# Nanobody substitutions at an interface with ribosomal protein L37AE/L43A

## Sequences and site

Target, ribosomal protein L37AE/L43A from Hyphomicrobiales (possibly a single domain): MNADDTITCPRCRQGLVIPVKVKRTGEVIYLCEECEAVWFSPDTIDYATFNYFNLYMERLGLPDSWAELERIQR

Starting binder, a 121-residue nanobody: QVQLQESGGGLEQPGGSLRLSCATSGVIFSRYKLGWYRQAPGKQRELVATFNRAGDTIYADFVEGRFTISRDNAKNTVYLQMNGLRPEDTAVYYCHAVYRYGRLFSDEEYWGQGTQVTVSS

This is the structural model for those sequences.
Amino acid sequence: MNADDTITCPRCRQGLVIPVKVKRTGEVIYLCEECEAVWFSPDTIDYATFNYFNLYMERLGLPDSWAELERIQR
Amino acid sequence: QVQLQESGGGLEQPGGSLRLSCATSGVIFSRYKLGWYRQAPGKQRELVATFNRAGDTIYADFVEGRFTISRDNAKNTVYLQMNGLRPEDTAVYYCHAVYRYGRLFSDEEYWGQGTQVTVSS
């Protein structure tokens, strides 16, 4: 099932961190499905180094919507 | 059916305080992201504060520790305590709820009608 390298979110410890692509920018981010913490590479997924999805999307001028994302398959 | 109703807005002086309330119906707090946005005249609607599903609180940078989001699950109500008010906080404040359909990468979004906050100079 998981071809993705998913991990338990180190921030909230409740969700999985999944790789997704922002459709309009092509940027790959690592997103917790529960707390919506965002990292920009798997090497940086850590309790102390994160952004939140809504703030990240707002900085890009894009809606806070998962319709803006696509699944990354391996 | 999800409904969101804001109250608690009004006119304040700089440095003053207001507490906004958002009464919700049809919302299960553990399954919805809940929060507050605001829209000042001539500006785009912007994030103020949210609860995510994990219970984290997320604040926009401009809040600078002045506002606190909270919730009362028994009353189905979300609050925004606003302290240290400034004239630039003048805006319509909107309650916002999102349900994420993770497997579909889609959302359902709900907005209240808004409550006016005015901070005089």

The site combined acidic target residues (E34, E36, D64), the cysteines C12 and C35, and nonpolar surfaces around L55, W66 and L69. The binder's CDR2 lay against the cysteines and Y52, its CDR3 followed the target from D64 to R71, and K33 of its CDR1 paired with target E36 and D64. Numbering is sequential along each chain and follows no antibody scheme.

All structures were computed, and so was every verdict on whether binding rose, fell or held steady. Each design was made from, and compared with, the best one so far, called the template. Substitutions always refer to the binder.

## CDR3 and the target's D64–R71 segment

D107S was expected to reduce affinity. D107 had lain against target S65 and W66, hydrogen bonding to S65 and the W66 backbone. The variant could not be placed reliably, but serine, shorter and uncharged, was probably a poor replacement for the carboxylate.

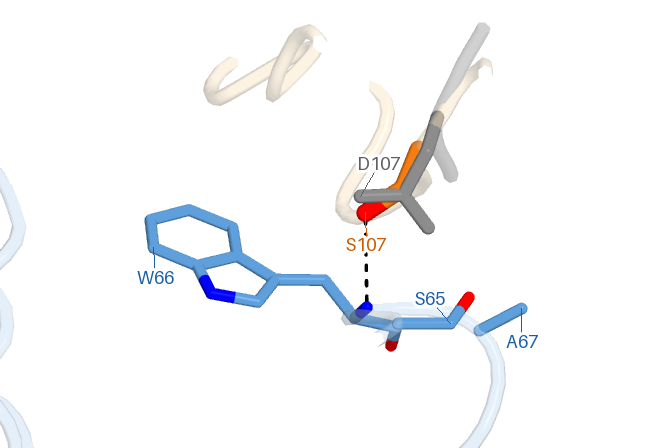
D107S beside target S65, W66 and A67, with the old side chain in gray, the new one in orange and target residues in blue. These views use one predicted model apiece and draw its polar contacts as dashes; only those that persist from model to model count as bonds in the text.

With F105G and S106P together, predicted binding was weaker. F105 had rested on target V20, L69, E70 and R71 and shared a backbone hydrogen bond with A67, whereas S106 only grazed W66 and A67. No dependable complex emerged. Glycine removed a large nonpolar side chain and proline restricted the backbone, and either could have been responsible.

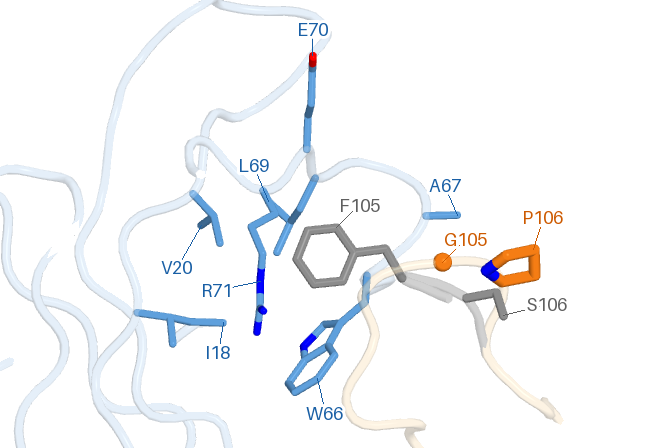
F105G and S106P with target I18, V20, W66, A67 and L69–R71.

The design combining Y59W and F105Y was expected to be a much weaker binder. Y59, in CDR2, had made only marginal contact with target L55, so the well-packed F105 was the likelier source of the loss. The binding mode was uncertain, and this design could not separate the two effects.

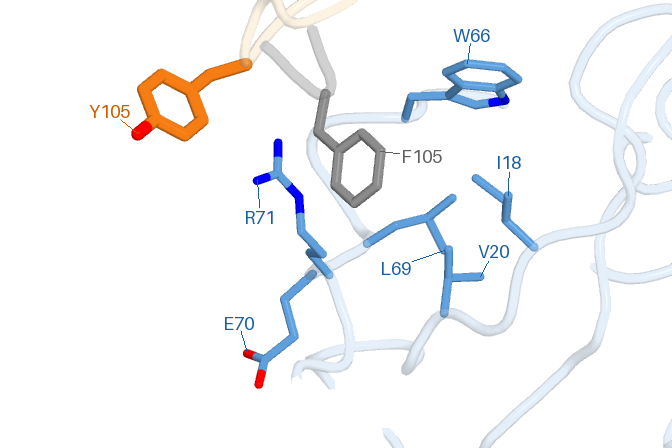
F105Y, laid onto the template's pose, with target I18, V20, W66 and L69–R71.

F105Y alone was also computed to be strongly unfavorable, so Y59W was not needed to explain the previous result. Tyrosine adds only a hydroxyl to the ring. Although no trustworthy geometry was obtained, the surface around target V20 and L69 may have offered that group neither room nor a polar partner.

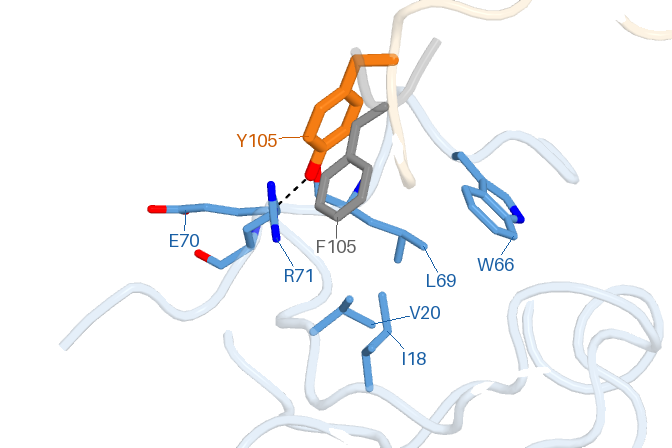
F105Y near target I18, V20, W66 and L69–R71.

Pairing Y59I with R100S made predicted binding far weaker. R100 had formed salt bridges with target E36 and D64, donated a hydrogen bond to the D64 backbone and leaned on W66. Serine has neither the reach nor the charge for this role, which plausibly explained the unresolved complex, though a contribution from Y59I could not be excluded.

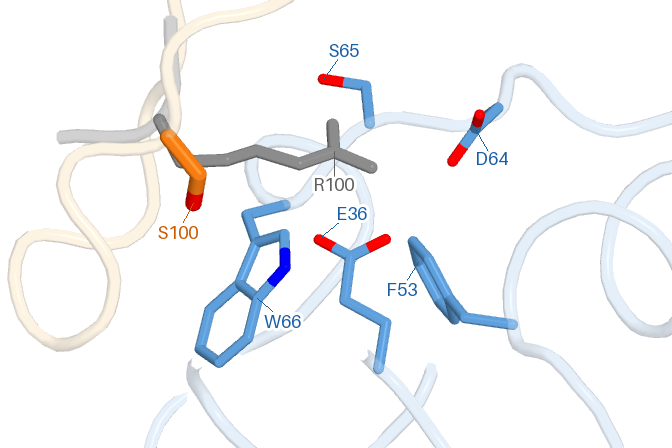
R100S with target E36, F53 and D64–W66.

F105D was expected to reduce affinity sharply. It replaced the ring that had covered target V20 and L69 with a short carboxylate, and the binder no longer settled convincingly on the site. Lost nonpolar packing and a negative charge near target E70 were both reasonable explanations.

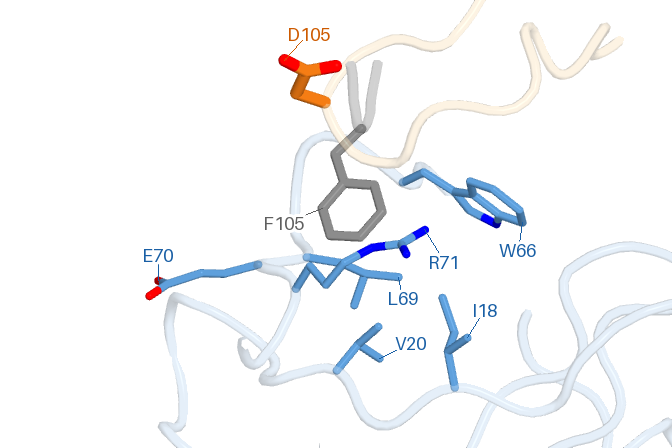
F105D among target I18, V20, W66 and L69–R71.

## CDR2 and CDR3 around the cysteines and W66

A54R was computed to be highly unfavorable. The alanine's methyl group had sat against target C12 and C35. Arginine's broad, flat guanidinium group may have been hard to accommodate there, but without a reliable model of the variant the cause remained open.

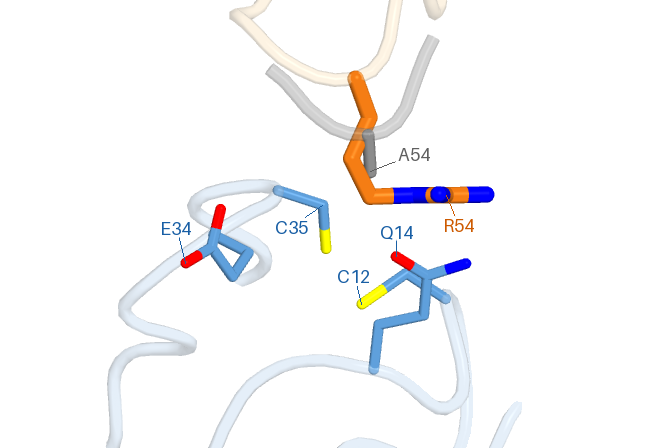
A54R beside target C12, Q14, E34 and C35.

Predicted binding was much weaker with S106D. The serine had hardly touched target W66 and A67, so its contacts did not account for so large a loss, and the variant's position was poorly defined. Added negative charge near an acidic target, or an altered CDR3 conformation, might have been responsible.

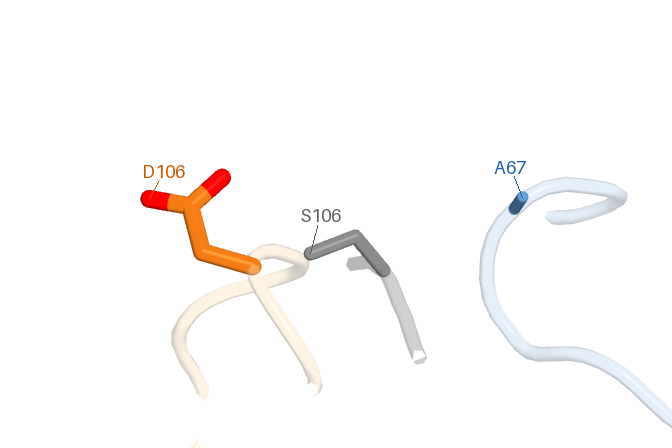
S106D next to target A67.

R53G with D56G was expected to give a far weaker binder. R53 had formed a salt bridge with target E34, while D56 paired with target R11 and hydrogen bonded to Y52. The design had no well-defined binding mode. Two glycines removed both charge pairs and probably loosened CDR2, but their separate costs were unknown.

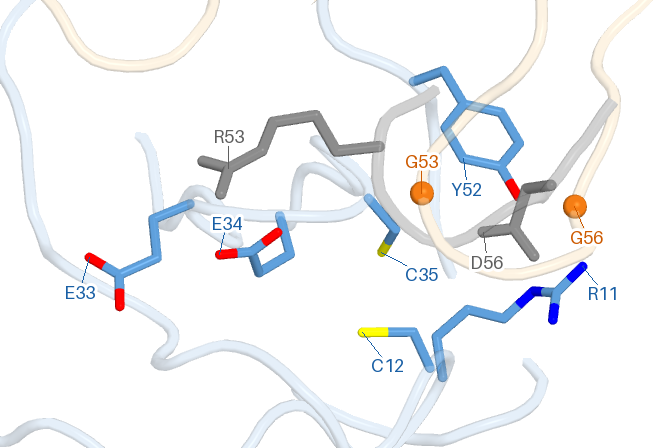
R53G and D56G, laid onto the template's pose, with target R11, C12, E33–C35 and Y52.

A54K was expected to enhance affinity, and this design became the template. Where alanine had touched target C12 and C35, lysine lay along E34 and C35, formed a salt bridge with E34 and hydrogen bonded to Q14. Binder R53 also gained a hydrogen bond to the E34 backbone, although F105 lost its own to A67. The contrast with arginine suggested that positive charge was not sufficient, and that lysine's slimmer, flexible chain fitted better.

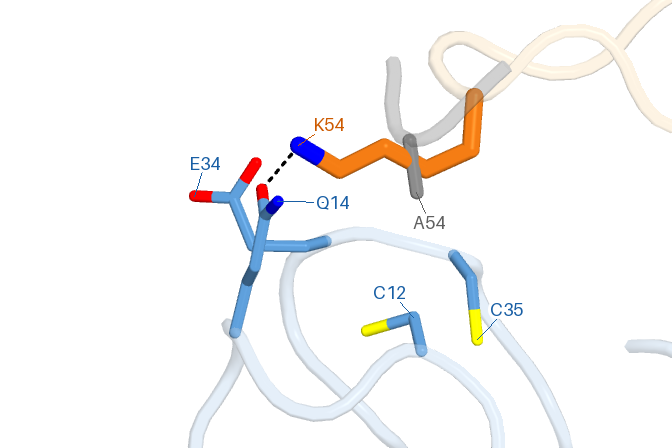
A54K beside target C12, Q14, E34 and C35.

The combination of T50D and R100I was computed to be very unfavorable. T50 had hydrogen bonded to target N54, and R100 had bridged target E36 and D64 while packing on D64 and W66. No credible complex was found. Adding an acid and removing a base both seemed ill suited to this acidic surface, but neither was tested alone.

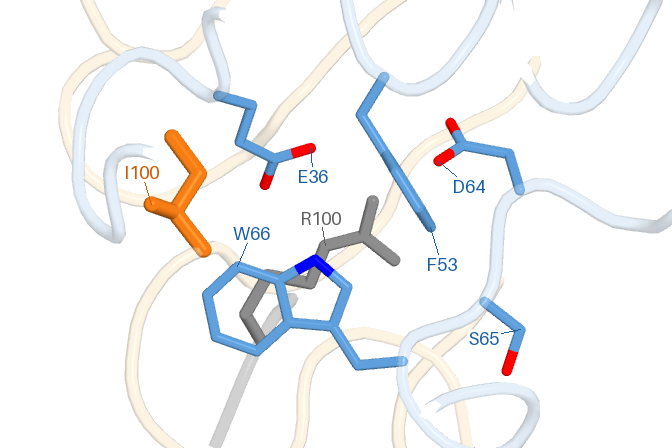
R100I, laid onto the template's pose, with target E36, F53 and D64–W66.

With G102P, predicted binding was stronger, and the proline was carried forward alongside K54. Glycine had barely reached target W66, whereas the proline ring packed against it and may also have steadied CDR3. Elsewhere, binder D61 gained a salt bridge to target R59, while binder R53 and R103 lost theirs to E36 and E33, respectively.

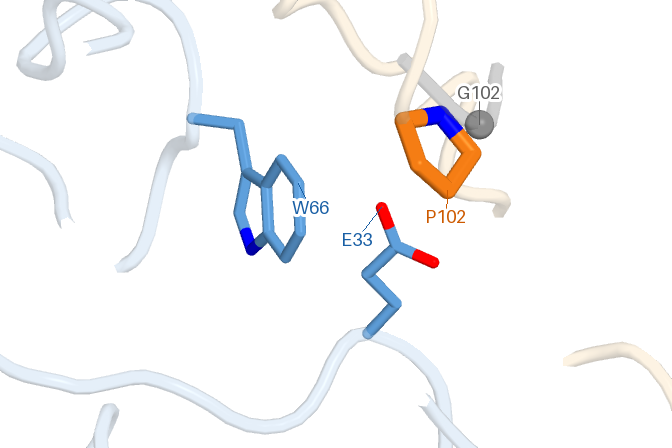
G102P with target E33 and W66.

## Binder positions 54 and 105

K54V left predicted binding essentially unchanged, and the template kept its lysine. Valine gave up the hydrogen bond to target Q14 but touched C12 as well as E34 and C35. Compact nonpolar packing apparently served as well as lysine's polar reach.

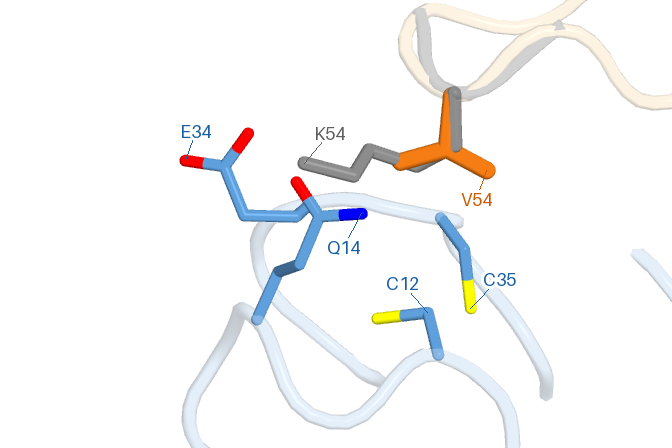
K54V beside target C12, Q14, E34 and C35.

K54V together with F105L was expected to be a stronger binder, and it became the template. Valine again packed on target C12, E34 and C35. Leucine kept the ring's contacts with L69, E70 and R71 but not those with V20 and W66. Binder P102 now touched target E33 and made a backbone hydrogen bond to R71, and R53 regained its bridge to E36, while the D61 bridge was lost. Because K54V alone had been neutral, the gain pointed to F105L, at least alongside V54. The smaller side chain may have let CDR3 seat differently.

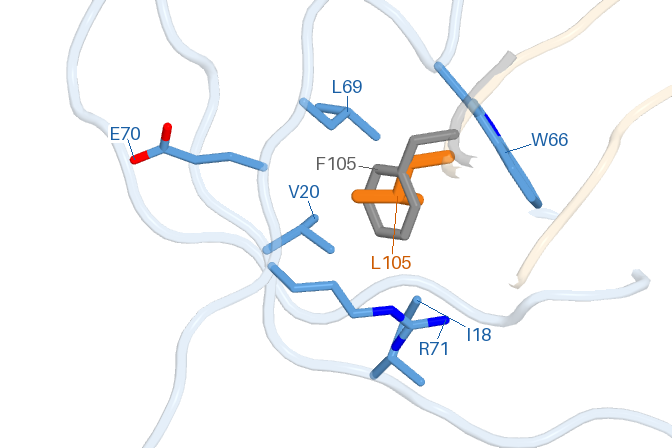
F105L with target I18, V20, W66 and L69–R71.

Predicted binding became far weaker when R100V and L105V were introduced together. Valine at 100 could not reproduce the salt bridges to target E36 and D64, and at 105 it may have been too short to cover L69–R71. The complex was too uncertain to confirm either idea, but every design lacking R100 had fared similarly.

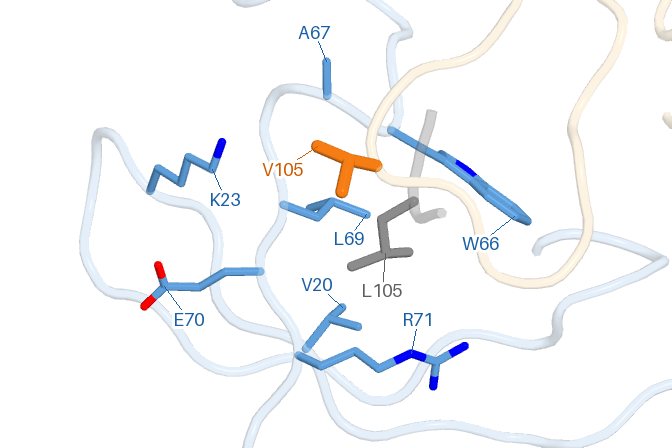
L105V, laid onto the template's pose, with target V20, K23, W66, A67 and L69–R71.

## The acidic patch and the neighboring cysteines

K33R was expected to reduce affinity. Lysine had formed salt bridges with both target E36 and D64, whereas arginine engaged only E36. Binder R53 also lost its bridge to E36 and its hydrogen bonds to the E33 and E34 backbone. The charge was conserved, so the bulkier group probably disturbed a closely fitted polar network.

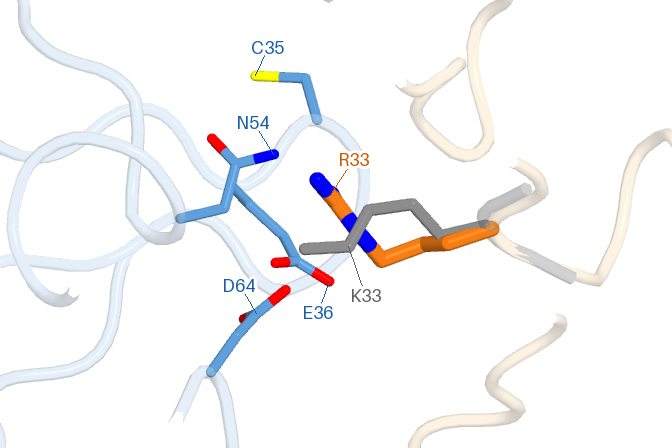
K33R with target C35, E36, N54 and D64.

V54T was computed to be roughly neutral and was not adopted. Threonine, similar to valine in shape, packed on the same target residues, C12, E34 and C35. Its hydroxyl added no hydrogen bond to the target, suggesting that shape mattered more than polarity here.

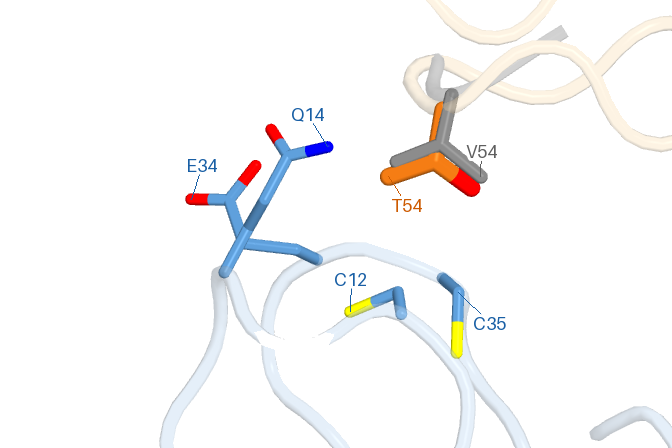
V54T beside target C12, Q14, E34 and C35.

## The resulting complex

The best design overall carried A54V (by way of lysine), G102P and F105L. Its interface was modelled with confidence, and its predicted binding was much stronger than that of the starting nanobody.

Final sequence: QVQLQESGGGLEQPGGSLRLSCATSGVIFSRYKLGWYRQAPGKQRELVATFNRVGDTIYADFVEGRFTISRDNAKNTVYLQMNGLRPEDTAVYYCHAVYRYPRLLSDEEYWGQGTQVTVSS

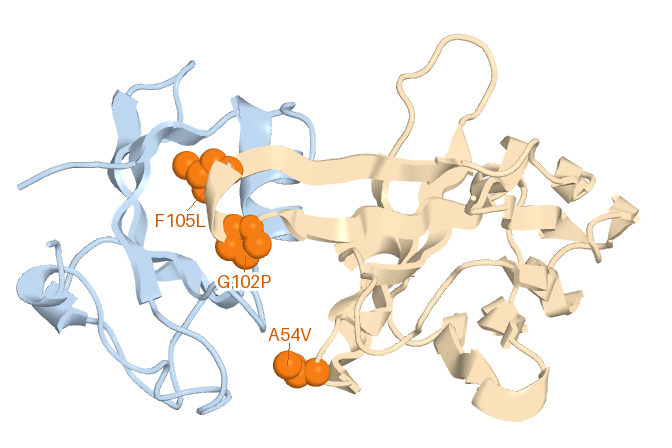
The whole final complex, with the target in pale blue, the binder in pale orange and side chains that differ from the start as orange spheres.

## What the target asks of a binder

The predictions favored basic side chains facing target E36 and D64: lysine rather than arginine at binder position 33, and arginine at 100, although R100 was only replaced alongside other changes. They also favored keeping R53 and D56, tested as a pair, opposite target E34 and R11, and D107 against S65 and the W66 backbone. Binder L47, T50, N52 and I58 made further contacts with target C35 and the Y52–E58 segment, but none was varied alone.

Packing mattered at three other binder positions. Proline was preferred to glycine at 102, against target W66. Position 105 suited a sizeable nonpolar side chain on target L69–R71, with leucine apparently ahead of phenylalanine. Position 54, beside the cysteines, accepted lysine, valine or threonine about equally.

The calculations argued against arginine at 54, tyrosine or aspartate at 105, aspartate at 106 and serine at 107. Even a conservative substitution, or one at a residue with little contact, could carry a large predicted cost.